Scientist: The surface this nanobody covers on bacterial 7,8-dihydroneopterin aldolase takes in a helical face, a strand and nearby loops. Both chains are numbered sequentially, without an antibody numbering scheme.

The target is: MDKVFIRGLEVLTTIGVYEWEKGIRQKLCFDLEMGFDNRPAAATDDINLALDYATLSRKICDHASSKVVELVETMAEQVAMLILADERVQWVKVTLTKPGAVPNAAGVGVEILRHRTPAASAC

The starting binder is: QVQLQESGGGLVQPGGSLRLSCAASGSSFSSSFLGWYRQAPGKQRELVAAIGSGGRTLYADSVKGRFTISRDNAKNTVYLQMNSLKPEDTAVYYCTALVRADGLMYWGQGTQVTVSS

Modelled complex:
């Protein structure tokens, strides 16, 4: 399966469980990989058959900057749900990093992998 | 393995209300991310609302303030309360579960909602 990726997508948002975190905005970094068949777009040079990563990036940034969640785990799941709305996306890997959150670490975060169910469940 | 079954769809006049229900069978419901998607004829499927295991919600801008998602873990059921319905809300509504234990997204069969005078 081909994939489309977005790397280093940065967003400022309010996130964290501690009281001091709720009063500040922190940087989140998304690295996204999406299972998507690029062959139809490549065969026709038709942008309408490609994954629109520009619009998708904007939707993710709007979501992440407008929502207040305490956990990066929750944010990652929400972003996965947004991406999987497109039926052409078969799987998504969301890596979400909170830079500078732990002393002596460049960043901490989560990485999740979510798949669309196999076609067999569609009868 | 998770199976999802929607109910509560139907025909309603503009400004009316419907409540969709989705019953789940199988394990891990309480740890799943649950959602409602919709697909109008000729359009791509879109996320309408989602709710995490801790109760955090997400709504599409087009339904914010009109729709409310909720879950009842004791009954293994997720609900979508739809108020102030508009003709644009006409679609097949699908229940989903993103199950953390296996990393798979499960879908129901869909229920038709039609908003027409």
């Amino acid at each position: 399966m081909d994939k489309v990726f977005i790397r280093g997508l940065e967003v400022l948002t309010t996130i964290g469980v501690y009281e001091w975190e709720k009063g500040i905005r922190q940087k989140l970094c998304f690295d996204l990989e999406m299972g998507f068949d690029n062959r139809p777009a490549a065969a026709t040079d038709d942008i309408n058959l490609a994954l629109d990563y520009a619009t998708l990036s904007r939707k993710i940034c709007d979501h992440a900057s407008s929502k207040v969640v305490e956990l990066v785990e929750t944010m990652a799941e929400q972003v996965a749900m947004l991406i999987l709305a497109d039926e052409r996306v078969q799987w998504v890997k969301v890596t979400l990093t909170k830079p500078g959150a732990v002393p002596n670490a460049a960043g901490v975060g989560v990485e999740i992998l979510r798949h669309r169910t196999p076609a067999a469940s569609a009868c | 393995q998770v199976q999802l079954q929607e109910s509560g769809g139907g025909l309603v006049q503009p400004g009316g209300s419907l409540r969709l229900s989705c019953a789940a069978s199988g394990s891990s419901f309480s740890s799943s991310f649950l959602g409602w998607y919709r697909q109008a004829p000729g359009k791509q499927r879109e996320l309408v609302a989602a709710i995490g295991s801790g109760g955090r919600t997400l709504y599409a801008d087009s339904v914010k303030g009109r729709f409310t998602i909720s879950r009842d873990n004791a009954k293994n059921t997720v609900y979508l309360q739809m108020n102030s319905l508009k003709p644009e809300d006409t679609a097949v509504y699908y229940c989903t579960a993103l199950v953390r234990a296996d990393g798979l997204m499960y879908w129901g069969q869909g229920t038709q909602v039609t908003v027409s005078s």

How do they meet?

Colleague: Every structure and binding effect here is inferred by computation, not observed. The binder's Phe33, Tyr37, Leu47 and Ala50 gather around the target's helical Met81, while its third binding loop, CDR3, runs along target His115 and Thr117. Each candidate is compared with the template, the best design so far.

Scientist: What happens with leucine 34 to tryptophan in CDR1 plus glycine 103 to leucine in CDR3?

Colleague: The pair is predicted to impair binding. In the template, Leu34 only grazes target Met81, and Gly103 shares a backbone hydrogen bond with target His115. The candidate cannot be placed reliably, so its contacts are unknown. Extra bulk at either position could be responsible.

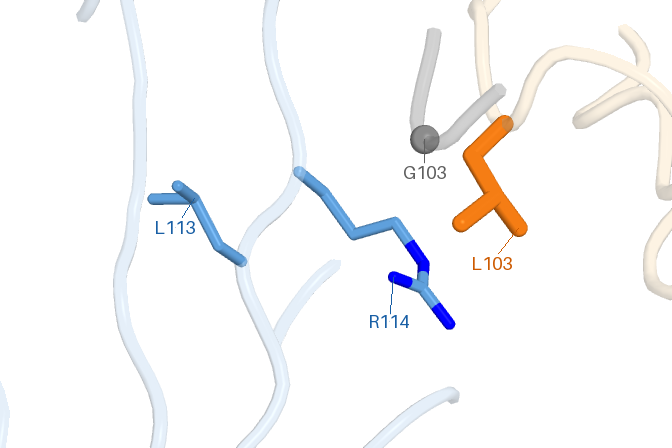
Glycine 103 to leucine is overlaid on the template's pose near target Leu113 and Arg114, with the old residue gray, the new orange and the target blue. These views use one predicted model apiece and draw its polar contacts as dashes; the text follows the consensus of the predictions, so the two can differ.

Scientist: And leucine 104 to aspartate, also in CDR3?

Colleague: That is predicted to impair binding. Leu104 lightly brushes the target's His115 and Thr117, and no dependable arrangement emerges for aspartate. A short, charged side chain may be costly to shield from water there.

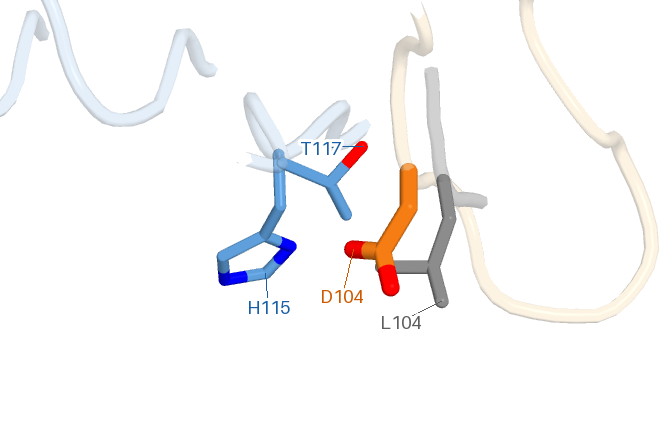
Leucine 104 to aspartate is shown with target His115 and Thr117.

Scientist: How does tyrosine 106 to leucine fare?

Colleague: The substitution is predicted to impair binding. Tyr106, at the end of CDR3, rests against target Thr117. Leucine's position is uncertain, but it may cover that loop less well than a flat ring does.

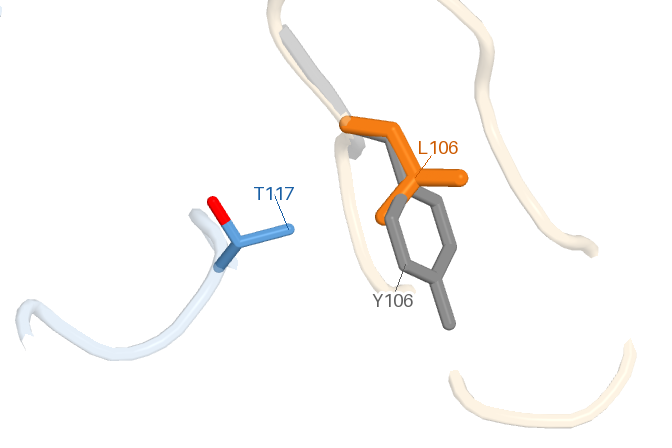
Tyrosine 106 to leucine is laid onto the template's pose beside target Thr117.

Scientist: What about glycine 103 to proline?

Colleague: Proline is predicted to impair binding. The model leaves open whether the backbone bond to target His115 survives. Glycine may allow a shape or close approach that larger residues cannot manage, which would also fit the earlier leucine candidate.

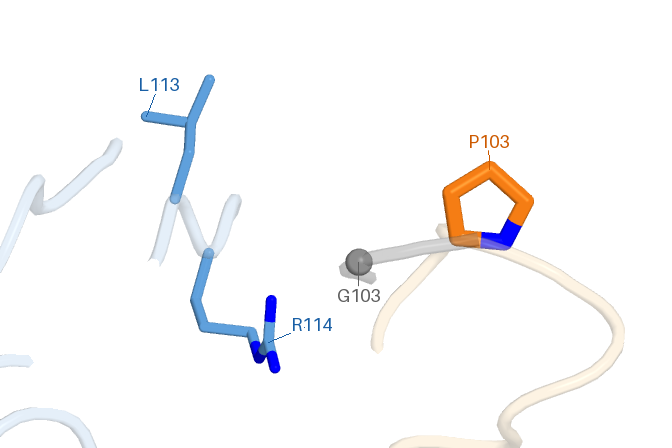
Glycine 103 to proline is superimposed on the template's pose near target Leu113 and Arg114.

Scientist: Suppose leucine 34 to phenylalanine comes with leucine 104 to tyrosine?

Colleague: Together they are predicted to improve binding, and this candidate becomes the template. Phe34 still only skims target Met81. Tyr104, however, lies against the target's His115, Thr117 and Pro118, where leucine made little contact. Aromatic rings often pair well with histidine and proline, so tyrosine is a plausible contributor, though neither substitution is tested alone.

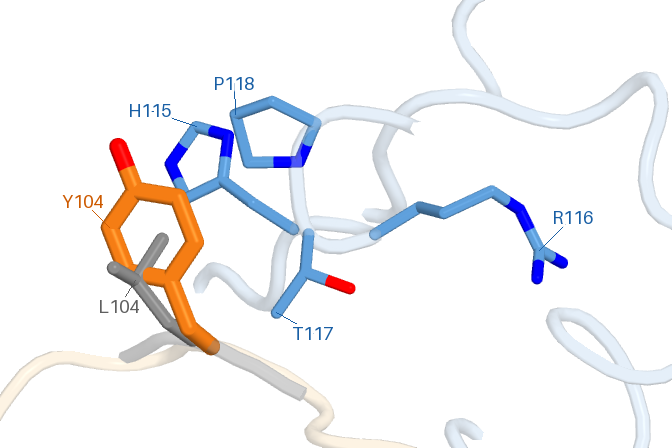
Leucine 104 to tyrosine appears with target His115, Arg116, Thr117 and Pro118.

Scientist: In CDR2, what does leucine 58 to aspartate do?

Colleague: It is predicted to impair binding severely. Leu58 nestles against the target's helical His63, Gln78 and Leu82. There is no trustworthy structure for the candidate, but aspartate would presumably replace hydrophobic packing with a partly buried charge.

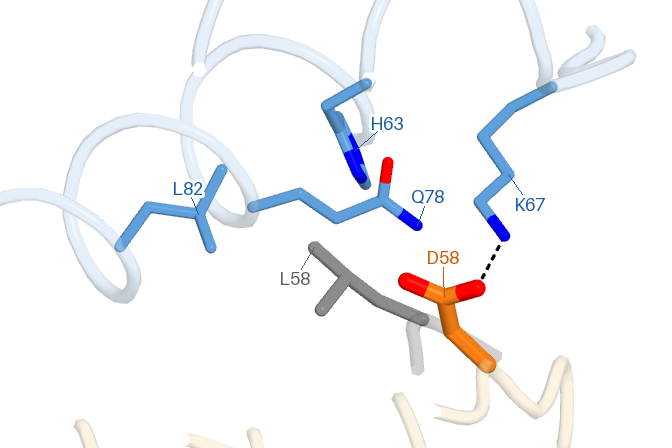
Leucine 58 to aspartate is shown among target His63, Lys67, Gln78 and Leu82.

Scientist: And leucine 58 to tryptophan with tyrosine 106 to tryptophan?

Colleague: These are predicted to impair binding greatly. The template's Leu58 meets the target's helices and its Tyr106 sat against target Thr117 at the start, but neither tryptophan can be located with confidence. They may be too large for these sites, although their effects cannot be separated.

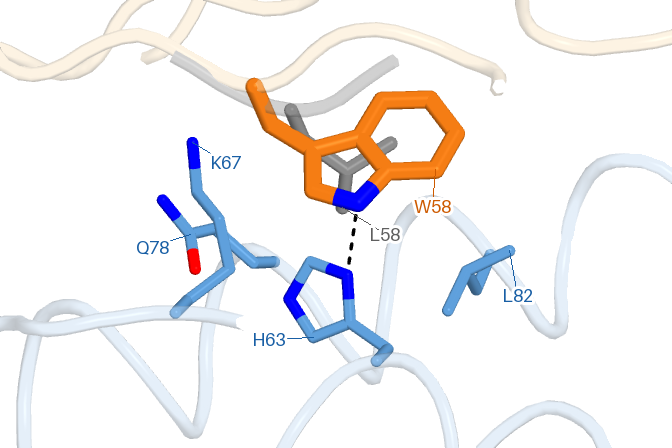
Leucine 58 to tryptophan is drawn with target His63, Lys67, Gln78 and Leu82.

Scientist: What comes of phenylalanine 33 to tyrosine in CDR1 and arginine 56 to phenylalanine in CDR2?

Colleague: The combination is predicted to impair binding. Phe33 covers target Thr74, Glu77 and Met81. Arg56 lies on the target's Val69 and Thr74, hydrogen bonds to its Val68 backbone and forms a salt bridge with its Glu70. The new contacts are unresolved, so the cause could be the added hydroxyl, the rigid ring replacing arginine, or both.

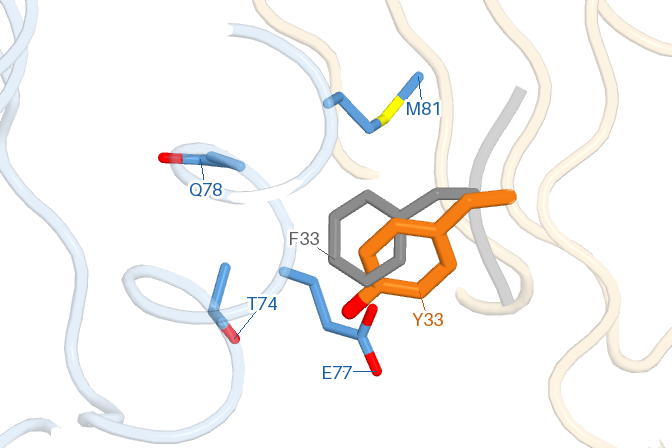
Phenylalanine 33 to tyrosine is seen against target Thr74, Glu77, Gln78 and Met81.

Scientist: How about tyrosine 104 to proline?

Colleague: This is predicted to impair binding sharply. Tyr104 spans target His115, Thr117 and Pro118, whereas the proline candidate has no convincing placement. It probably gives up that packing, and may also distort the backbone between binder residues 103 and 105, which pair with the target's strand.

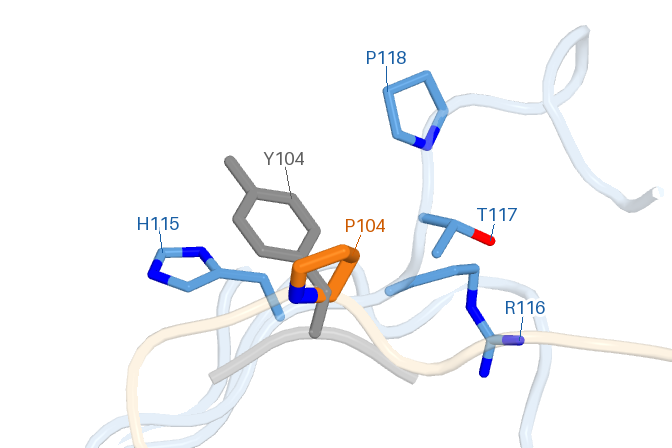
Tyrosine 104 to proline is overlaid on the template's pose with target His115, Arg116, Thr117 and Pro118.

Scientist: What of glycine 35 to leucine in CDR1, together with arginine 56 to serine?

Colleague: They are predicted to impair binding by a wide margin. Gly35 just reaches target Met81, and Arg56 stretches across target Val68, Val69, Glu70 and Thr74. Without a reliable structure, I can only suggest that leucine crowds the methionine or that serine is too short to replace arginine's contacts.

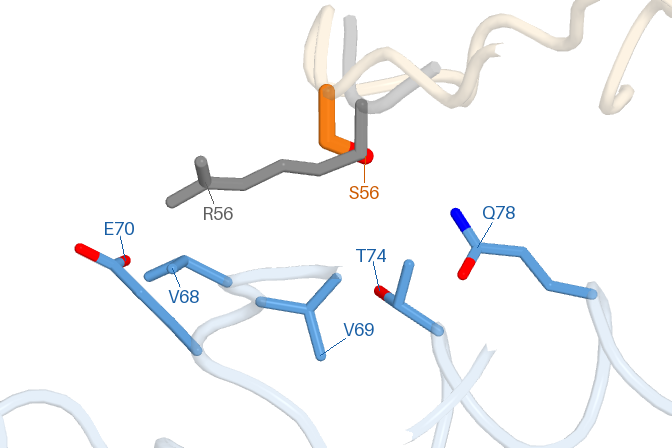
Arginine 56 to serine is shown with target Val68, Val69, Glu70, Thr74 and Gln78.

Scientist: And threonine 57 to serine, in CDR2?

Colleague: Serine is predicted to impair binding. Thr57 has only glancing contact with target Gln78, and the candidate's arrangement is uncertain. The contacts do not explain this result.

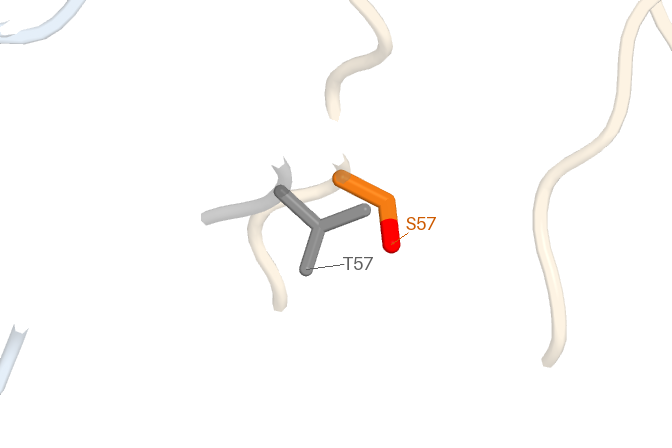
Threonine 57 to serine is shown with no target residue close enough to draw.

Scientist: What does glycine 35 to serine give?

Colleague: It is predicted to impair binding strongly. Gly35 sits at the edge of contact with target Met81, and serine yields no credible pose. Since the leucine candidate fares similarly, I infer that there is little room for a side chain here.

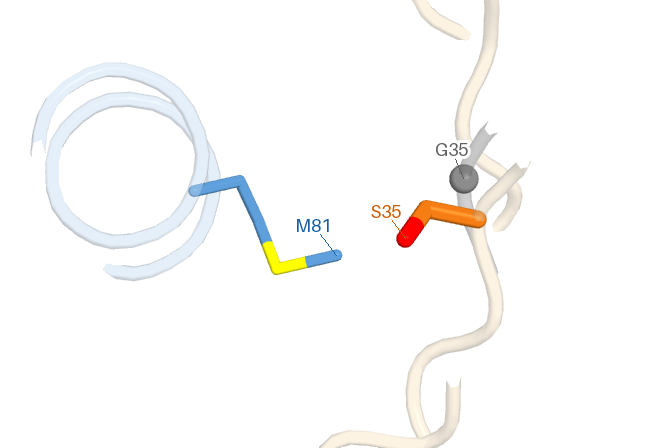
Glycine 35 to serine appears beside target Met81.

Scientist: Back in CDR3, what about arginine 100 to threonine?

Colleague: Threonine is predicted to improve binding and joins the template. Arg100 puts a positive charge near the target's Arg114, whereas neutral Thr100 only brushes that residue and target Glu77. Relief of repulsion is the likely reason. The gain comes even though binder Phe33 loses its packing with target Thr74, binder Tyr37 its packing with target Met81, and binder Arg56 its hydrogen bond to target Val68.

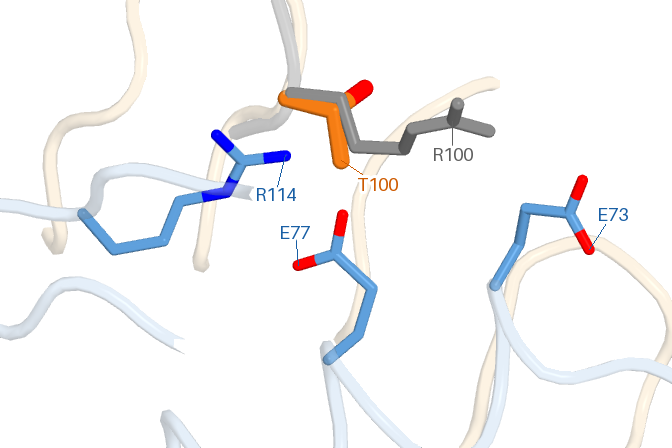
Arginine 100 to threonine is drawn with target Glu73, Glu77 and Arg114.

Scientist: How do arginine 56 to isoleucine and methionine 105 to leucine fare together?

Colleague: The pair is predicted to improve binding, so both are carried forward. Position 56 trades its salt bridge with target Glu70 for packing against target Val69 and Thr74, whose methyl groups suit isoleucine. In CDR3, Leu105 keeps methionine's contact with target Leu84 and backbone bond to target His115, and adds a backbone bond to target Thr117. It leaves target Met81, which binder Leu98 now touches. Either substitution, or both, could account for the gain.

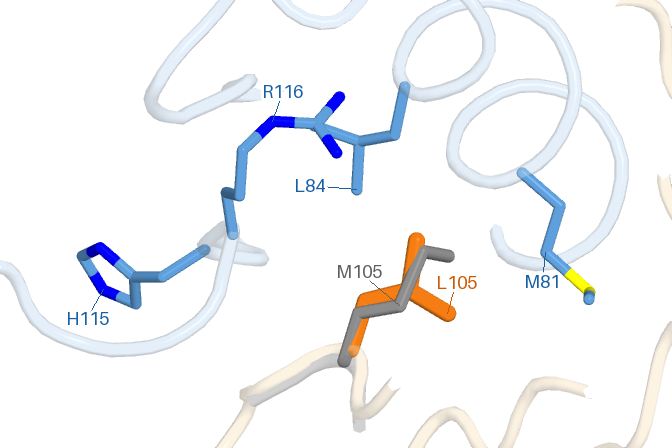
Methionine 105 to leucine is shown with target Met81, Leu84, His115 and Arg116.

Scientist: And aspartate 102 to glutamate?

Colleague: That is predicted to improve binding, making this candidate the template. Neither residue at this CDR3 position holds a steady contact with the target, so the contacts offer no explanation.

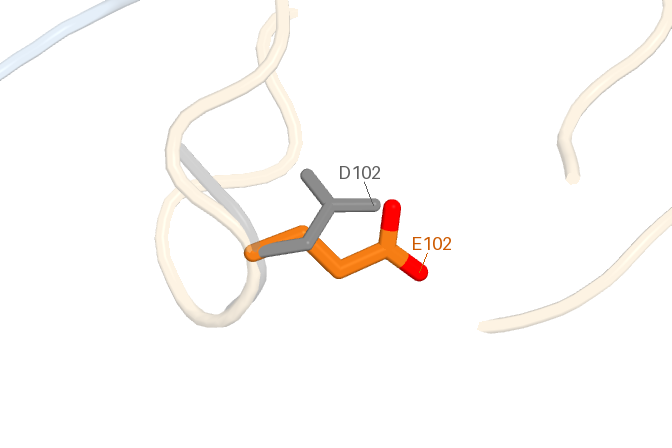
Aspartate 102 to glutamate is pictured with no target residue near enough to include.

Scientist: What happens with leucine 98 to aspartate, in the same loop?

Colleague: The substitution is predicted to impair binding heavily. Leu98 lies against the target's Met81 and Arg114, while aspartate cannot be positioned reliably. Although an acid could attract arginine, this site seems to prefer a nonpolar group beside the methionine.

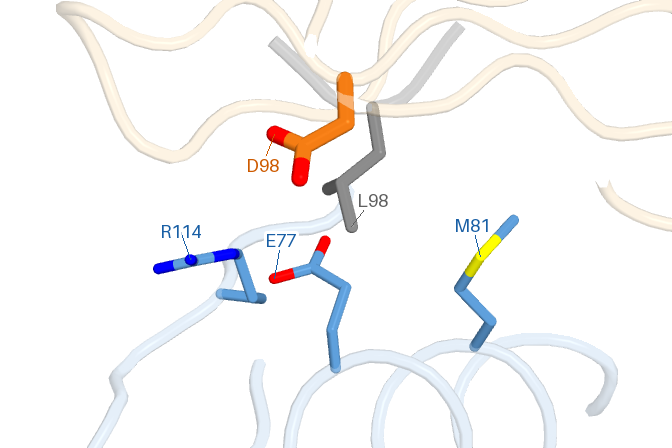
Leucine 98 to aspartate appears with target Glu77, Met81 and Arg114.

Scientist: What about phenylalanine 33 to valine with threonine 100 to glutamine?

Colleague: Together they are predicted to impair binding. Val33 keeps contact with target Met81 but loses target Glu77. Gln100 presses against that glutamate and hydrogen bonds to it, where threonine hardly reached, and binder Lys64 no longer sits near the like charge of target Lys67. Losing the aromatic ring may outweigh these apparent benefits, though the pairing leaves that unproven.

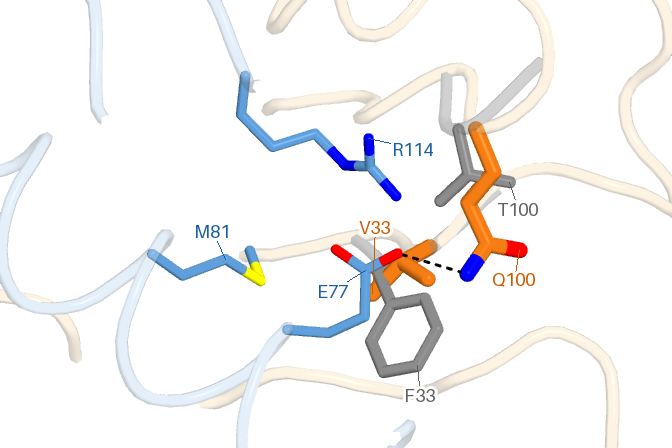
Phenylalanine 33 to valine and threonine 100 to glutamine are shown with target Glu77, Met81 and Arg114.

Scientist: Which design comes out best overall?

Colleague: The one carrying Phe34, Ile56, Thr100, Glu102, Tyr104 and Leu105, a set predicted to improve binding greatly over the start. Its interface is modelled with confidence, although Ile56's packing and Leu105's bond to target Thr117 are no longer evident.

Its sequence is: QVQLQESGGGLVQPGGSLRLSCAASGSSFSSSFFGWYRQAPGKQRELVAAIGSGGITLYADSVKGRFTISRDNAKNTVYLQMNSLKPEDTAVYYCTALVTAEGYLYWGQGTQVTVSS

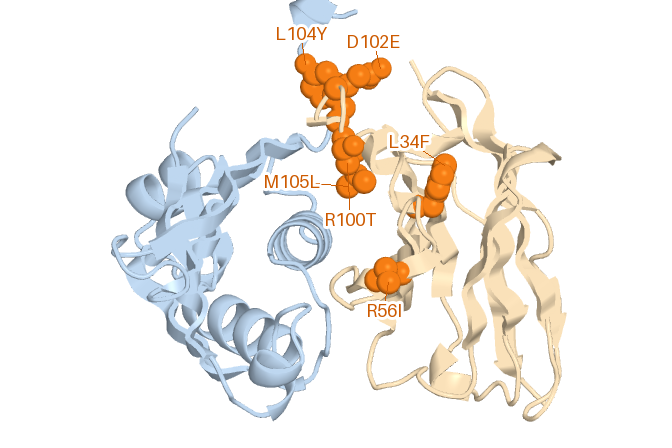
The whole final complex has the target in pale blue and the binder in pale orange, with side chains that differ from the start as orange spheres.

Scientist: So what does this target want from a binder?

Colleague: The predictions favor a largely hydrophobic cradle for target Met81, built from the binder's aromatic Phe33 and Tyr37 and its aliphatic Leu47, Ala50 and Leu98, with Gly35 left small and Leu58 against the helices. Along target His115, they favor backbone pairing through binder Gly103 and Leu105, with an aromatic ring at 104 and a nonpolar side chain at 105 meeting target Leu84. They also prefer neutral threonine at binder position 100, tyrosine at 106 and, for unclear reasons, Thr57 and Glu102. They argue against aspartate at binder positions 58, 98 and 104, proline at 103 or 104, added bulk at 35, and a positive charge facing target Arg114.